Editing a nanobody against a RelE/StbE family toxin

The starting design is a 123-residue nanobody that lays its CDR3 loop across the helices and a neighbouring strand of its target, a bacterial addiction module toxin of the RelE/StbE family.

Target sequence: MVWKIEFASSAEKELARLDKSAARRIVKYLRERVAIDPRASGKSLRGDHAGLWRYRIGDYRVICEILDEKVSVLVVRVGHRKEVYR

Starting nanobody, numbered sequentially along the chain: QVQLVETGGGLVQPGGSLRLSCTASGFTVSDAAMNWVRQAPGKGLEWLSGISGGGGSTYYVDSVKGRFTISRDNAKNTLYLQMNSLQPDDTAVYFCARGLELAPGDIDLLLYWGQGTQVTVSS

Structure prediction before any mutation:
Amino acid sequence: MVWKIEFASSAEKELARLDKSAARRIVKYLRERVAIDPRASGKSLRGDHAGLWRYRIGDYRVICEILDEKVSVLVVRVGHRKEVYR
Amino acid sequence: QVQLVETGGGLVQPGGSLRLSCTASGFTVSDAAMNWVRQAPGKGLEWLSGISGGGGSTYYVDSVKGRFTISRDNAKNTLYLQMNSLQPDDTAVYFCARGLELAPGDIDLLLYWGQGTQVTVSS
Repeated sequence: MVWKIEFASSAEKELARLDKSAARRIVKYLRERVAIDPRASGKSLRGDHAGLWRYRIGDYRVICEILDEKVSVLVVRVGHRKEVYR
Repeated sequence: QVQLVETGGGLVQPGGSLRLSCTASGFTVSDAAMNWVRQAPGKGLEWLSGISGGGGSTYYVDSVKGRFTISRDNAKNTLYLQMNSLQPDDTAVYFCARGLELAPGDIDLLLYWGQGTQVTVSS
């Protein structure tokens, strides 16, 4: 079962602002890992971000909503680890 | 919800032509960097062609220049690939894909992919 990866418009904009090599690593991770099994890696978030899932790709973080009923993963934030939790 | 659906594949004889269609929903094709990619049996993905959002600048890998033409119909929200002078080594699954930005030759920035359509060139 392959999960569909979708991007919020804000996440697309954040991804577009990254260095190209970082953007490639993130998109590849989403396609090769997250789309195969979104819960095989990453970690659920707590507190104000409860219900969301976070992946680490080097110094970057990707925050997603895993939508089981749609078999899809919605990327809501992409950014450097120091900035994505603000 | 972004969706891409390819149609128009099939069996064609060498020297023949096909036009592939990719119907998009959830976004406007003319605003996006759109691409065609293929995967031959047992081979990796090969980027073929792209068209930029807005102005519609077109790009091709050298092996298909002069034979393949990328275009779009904004009223139908549809991307096309006209393939002429087809040969057996053009046999592949053909995908359309929306990229983060137009990066000719770079499949790693393709965010949304269709399911693919099979093209078989055989006598």

The binder's L100, L109 and L111 cover a largely nonpolar target patch that includes F7, L15, A16, A23 and V27. Around them, binder R98, E101, D106 and D108 form salt bridges with target E12, K20, R24 and R31, respectively. Binder Q1, V2 and Y112 meet the target's strand between K4 and F7. Every structure here is a prediction, and every effect on binding is computed from those structures rather than measured.

What happens with L100->D/L111->I? Binder L100 rests on target L15 and A16, and binder L111 on target F7, E12 and V27. The design is expected to be a far weaker binder than the start, which remains the current lead. No reliable pose emerges. A charge on a nonpolar patch is a plausible cost, but the altered branching at 111 could also matter.

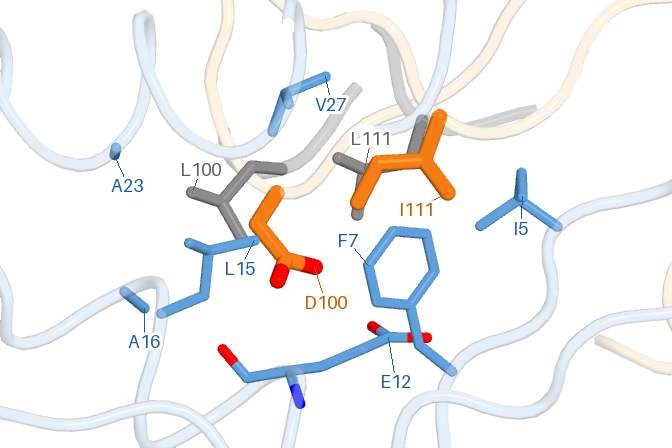
L100->D/L111->I laid onto the earlier pose, with old side chains gray, new ones orange and target residues, including F7, L15, A16 and V27, blue. Each close-up shows one of several predicted models, with close polar atoms joined by dashes; the text counts only contacts that most of the models share.

What does A103->V do, at a loop position with no lasting target contact? It outperforms the start in silico and becomes the current lead. The valine only grazes target R24, so it may add a little buried surface or help shape the loop.

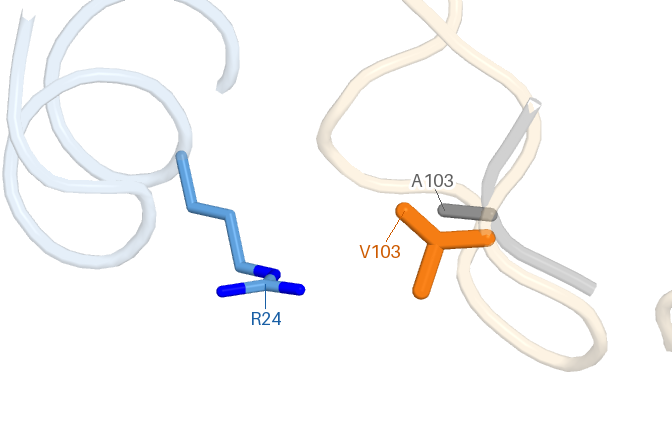
A103->V beside target R24.

How does D106->W/Y112->F fare? Binder D106 pairs with target R24, while binder Y112 lies on target E6 and F7 and hydrogen bonds to the F7 backbone and to E12. The design underperforms the current lead badly in silico, and its placement is uncertain. Losing either the carboxylate or the hydroxyl could be responsible, as could tryptophan's bulk.

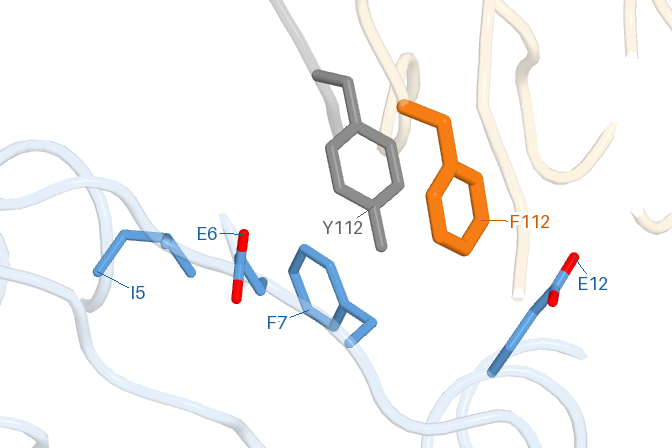
Y112->F with target I5, E6, F7 and E12.

What about L100->I/L110->Y, where the first leucine sits against target L15 and A16 and the second brushes target V27? This design is expected to be a weaker binder than the current lead. The isoleucine keeps both partners, and backbone hydrogen bonds appear from binder Y110 to target R31 and from binder V2 to target E6. Binder D108 loses its bridge to R31. These mixed changes do not single out either edit.

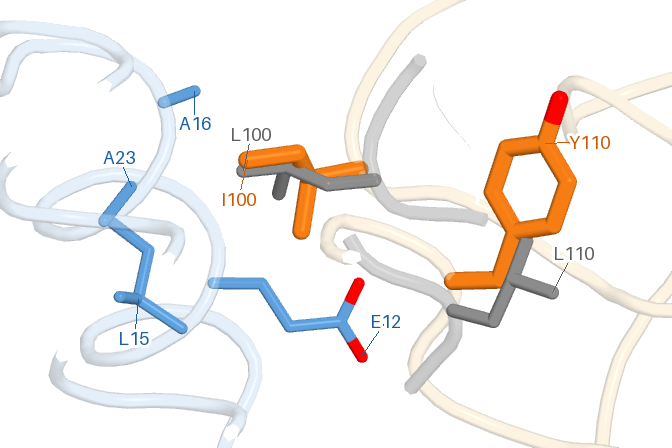
L100->I/L110->Y with target E12, L15, A16 and A23.

What follows from D108->G, given that the aspartate leans on target R24 and forms a salt bridge with target R31? The design outperforms the current lead by a wide margin in silico and replaces it. Glycine makes only faint contact with target R24 and V27, so contacts do not explain the gain. It may relieve crowding or allow a backbone turn that seats the loop better.

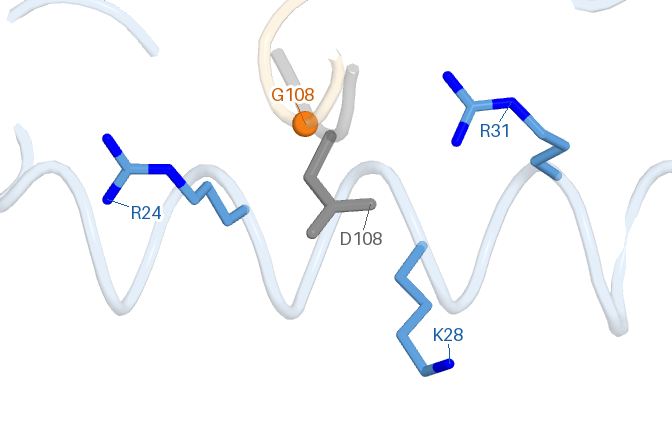
D108->G with target R24, K28 and R31.

Does L110->F matter, when the leucine only skims target V27 and R31? The design performs about the same in silico, and the current lead stays. The ring skims the same residues, while binder L111 loses contact with target V27. The extra bulk appears to find little to grip.

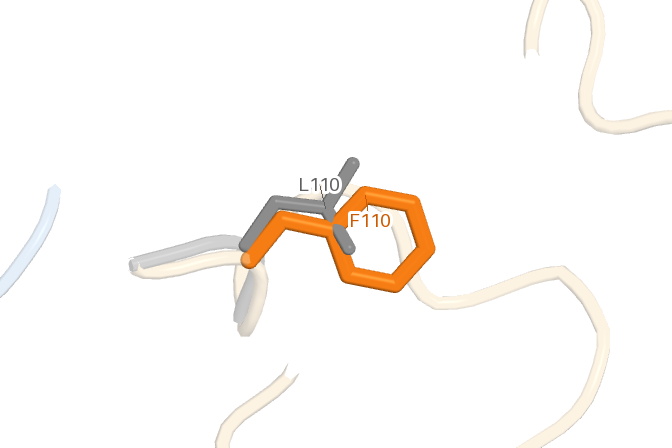
L110->F in the binder's CDR3.

What comes of D106->S/L109->Q? The aspartate bridges to target R24, and the leucine lies across target K20, A23 and R24. A much weaker binder than the current lead is expected. The nanobody takes a different pose, with its S106 hydrogen bonding to target E12 and its Q109 just reaching target R31. Removing a charge pair and a nonpolar contact together probably undermines the earlier arrangement.

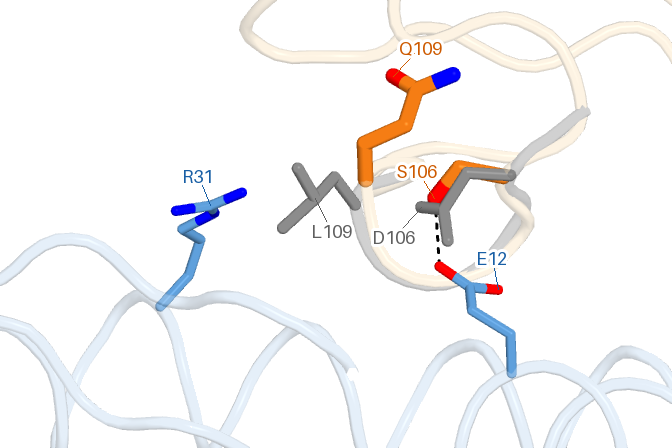
D106->S/L109->Q with target E12 and R31, the old binder laid onto the new pose.

How does G108->I compare with the glycine, which lightly touches target R24 and V27? It underperforms the current lead in silico. Isoleucine contacts target R24 and K28 and makes a backbone hydrogen bond to R31. However, binder L109 trades target K20 for V27, and binder L111 leaves target E12, suggesting that the added side chain shifts its neighbours.

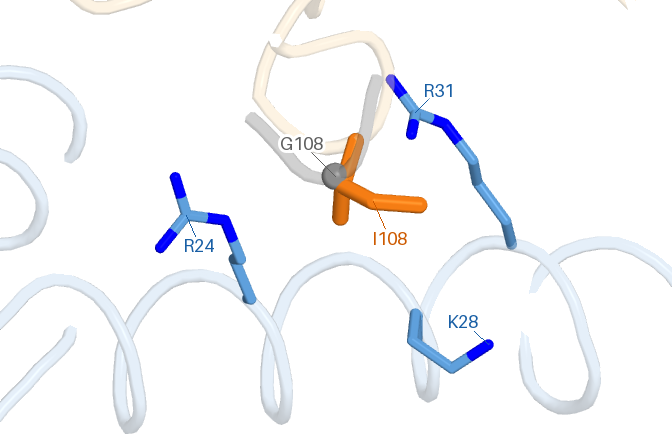
G108->I with target R24, K28 and R31.

And G108->Y, which replaces that same glycine with an aromatic residue? This design is expected to be a far weaker binder than the current lead, even though the tyrosine lies against target R24, K28 and R31. Glycine has done better than aspartate, isoleucine and tyrosine, so small size or backbone freedom seems to count for more here than added contact.

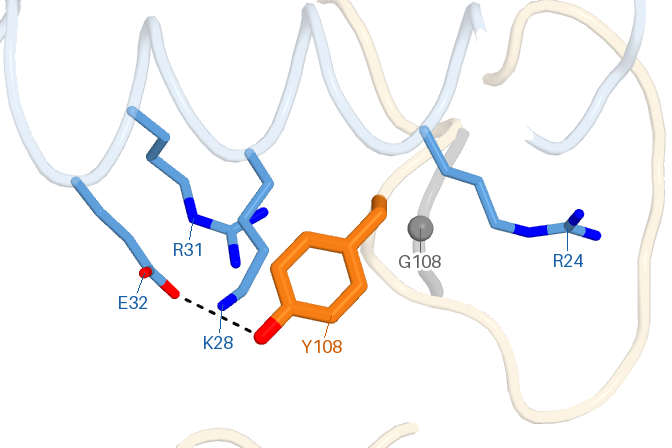
G108->Y with target R24, K28, R31 and E32.

What does L109->Q do alone, where the leucine spans target K20, A23 and R24? In silico it underperforms the current lead severely, with no dependable pose. The target's alanine and the hydrocarbon stems of its lysine and arginine likely form a surface that suits leucine better than a polar amide.

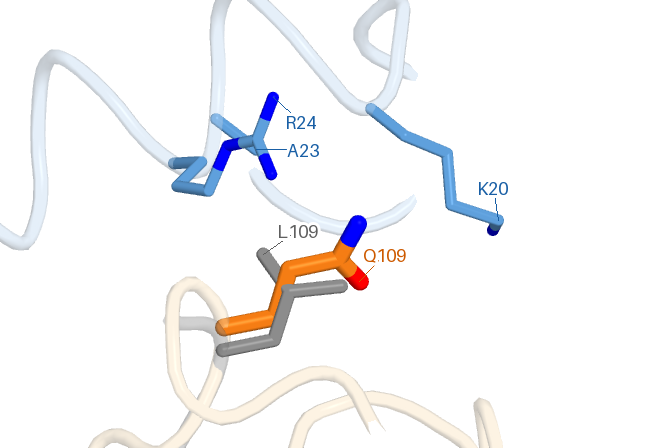
L109->Q with target K20, A23 and R24.

What is the effect of R98->N/G108->D? The arginine pairs with target E12, and the glycine brushes target R24 and V27. The result is expected to be a much weaker binder than the current lead. Binder N98 finds no steady partner, D108 regains its contacts with target R24 and R31, and binder L109 and L111 lose target K20 and E12, respectively. Both edits may contribute, since one removes a salt bridge and the other reverses an earlier gain.

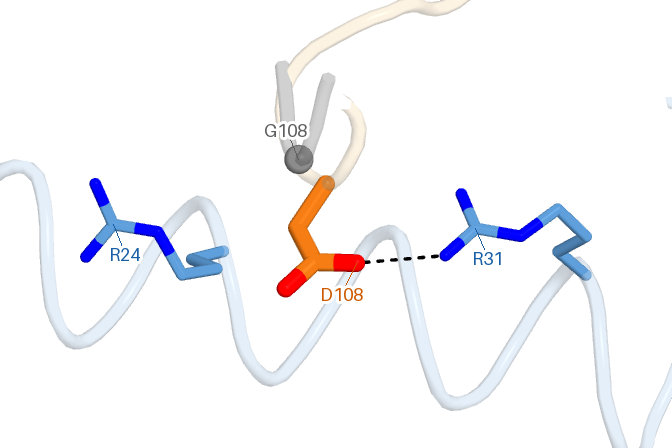
G108->D with target R24 and R31.

How does D106->N play out at the salt bridge to target R24? The design heavily underperforms the current lead in silico and cannot be placed with confidence. Asparagine is close to aspartate in size but neutral, which points to the negative charge as the important feature.

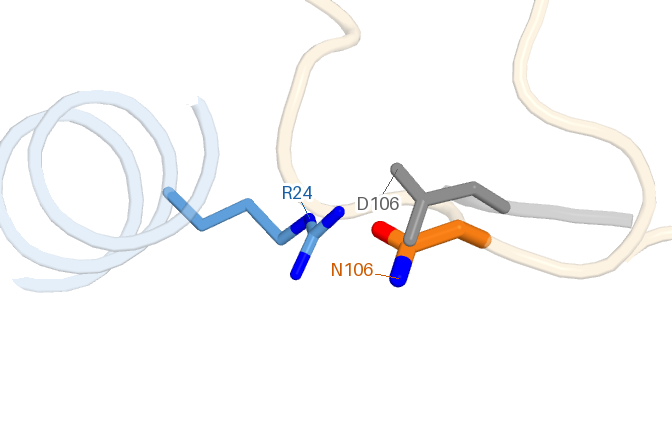
D106->N beside target R24.

What happens when R98->Y replaces the arginine that bridges to target E12? A far weaker binder is expected, and the current lead stands. Tyrosine still hydrogen bonds to E12, but a neutral partner apparently cannot replace the charge pair, a reading that also fits the asparagine design.

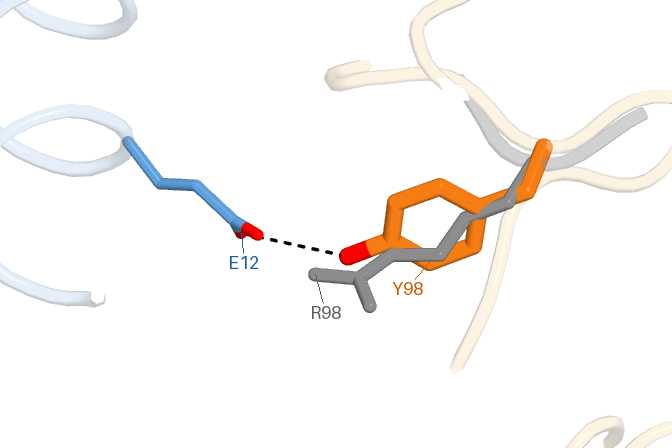
R98->Y beside target E12.

What does Y112->V change? The tyrosine rests on target E6 and F7 and hydrogen bonds to the F7 backbone. This design underperforms the current lead by a large margin in silico. Valine merely grazes target E12, and binder V2 loses its backbone hydrogen bond to target K4. The tyrosine's reach and hydroxyl probably help hold this edge of the binder against the strand.

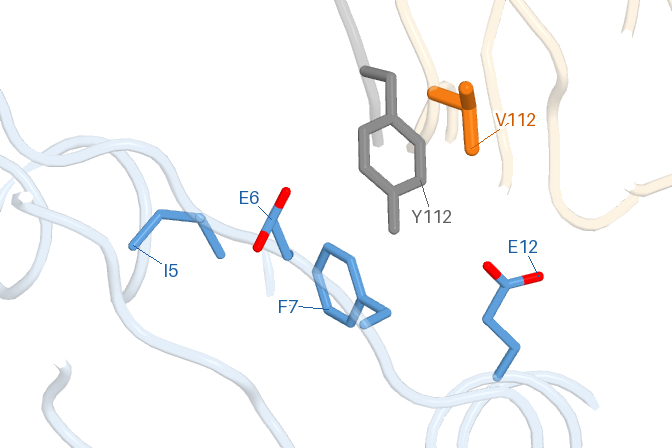
Y112->V with target I5, E6, F7 and E12.

What about S57->T/L102->G, at CDR2 and CDR3 positions that have no steady target contact? The design is expected to be a stronger binder and becomes the current lead, carrying both edits forward. Neither new residue engages the target. Elsewhere, binder V2 gains a backbone hydrogen bond to target E6 and binder L111 reaches target L15, while binder E101 loses its bridge to target K20. Glycine may let the loop settle differently, but the two edits are not tested separately.

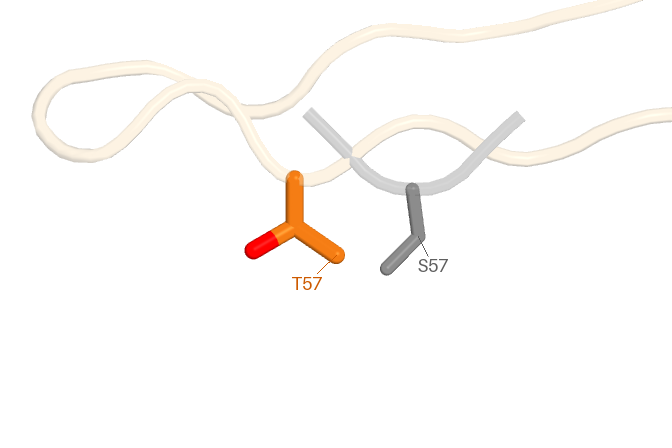
S57->T in the binder's CDR2.

Does P104->I make a difference, where the proline has no regular target partner? The design is about level with the current lead in silico and is not kept. Isoleucine finds no partner either. Binder E101 picks up target A16, while binder V103 and L111 lose target K20 and L15, respectively, shifts that may roughly cancel.

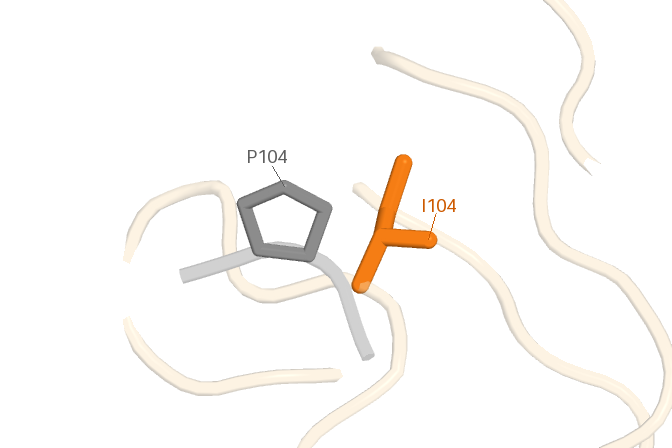
P104->I in the binder's CDR3.

How does S30->R fare, at a CDR1 serine with no lasting hold on the target? Predicted binding is essentially unchanged, so the current lead stays. The arginine also makes no steady contact, which probably explains the neutral result, although binder L111 slips off target L15.

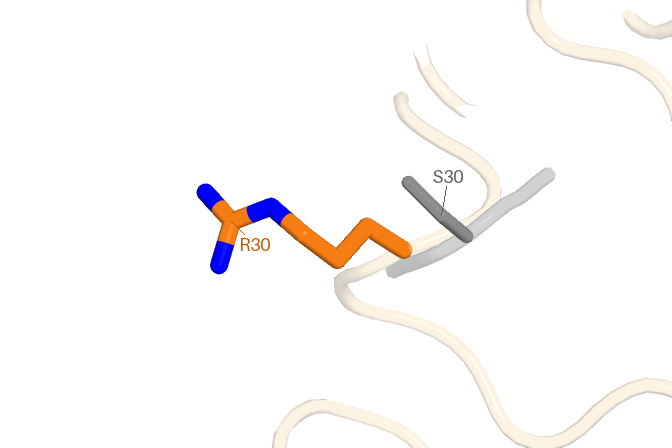
S30->R in the binder's CDR1.

What does the combination S30->R/L110->F do? The serine sits off the interface, and the leucine now has a backbone hydrogen bond to target R31. In silico the design roughly matches the current lead, and neither edit is adopted. Binder R30 remains unengaged and F110 keeps the hydrogen bond, which plausibly needs no particular side chain. Binder D106 and L111 lose packing against target R24 and L15, respectively, with little apparent cost.

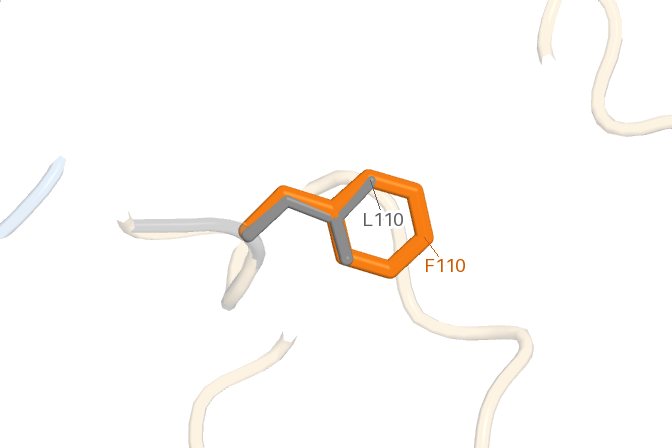
A close-up of the binder's L110->F edit.

The best design overall carries S57->T/L102->G/A103->V/D108->G and is expected to be a far stronger binder than the start, with a confidently predicted interface.

Final sequence: QVQLVETGGGLVQPGGSLRLSCTASGFTVSDAAMNWVRQAPGKGLEWLSGISGGGGTTYYVDSVKGRFTISRDNAKNTLYLQMNSLQPDDTAVYFCARGLEGVPGDIGLLLYWGQGTQVTVSS

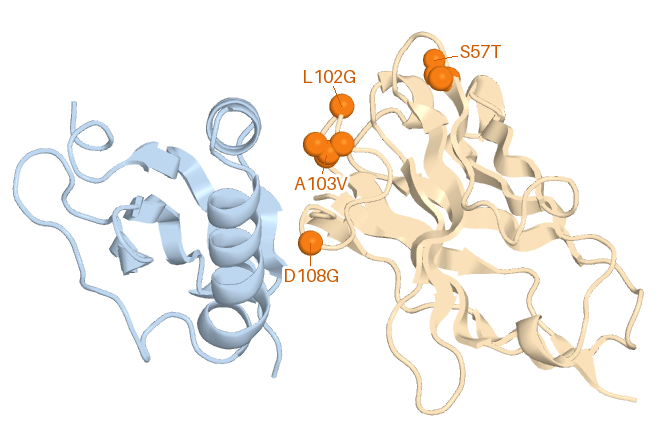
The whole final complex, with the target pale blue, the binder pale orange and side chains that differ from the start as orange spheres.

Against this target, the predictions favor a nonpolar CDR3 centre flanked by complementary charges. Binder R98 supplies a positive charge for target E12, and binder D106 a negative one for target R24. Binder L109 suits the nonpolar surface of target A23 and the R24 stem, while binder Y112 offers a ring and a hydrogen bond to the target's strand at E6 and F7. Binder L100 and L111 together cover target F7, L15 and V27, although neither is edited alone.

The predictions also favor glycine at binder position 108, valine at 103, and T57 with G102 as a pair. They argue against neutralizing 98 or 106, making 109 polar, shrinking 112 to valine or filling 108 with a larger residue, even one that adds a salt bridge. Arginine at 30, isoleucine at 104 and phenylalanine at 110 appear tolerated but bring no predicted gain.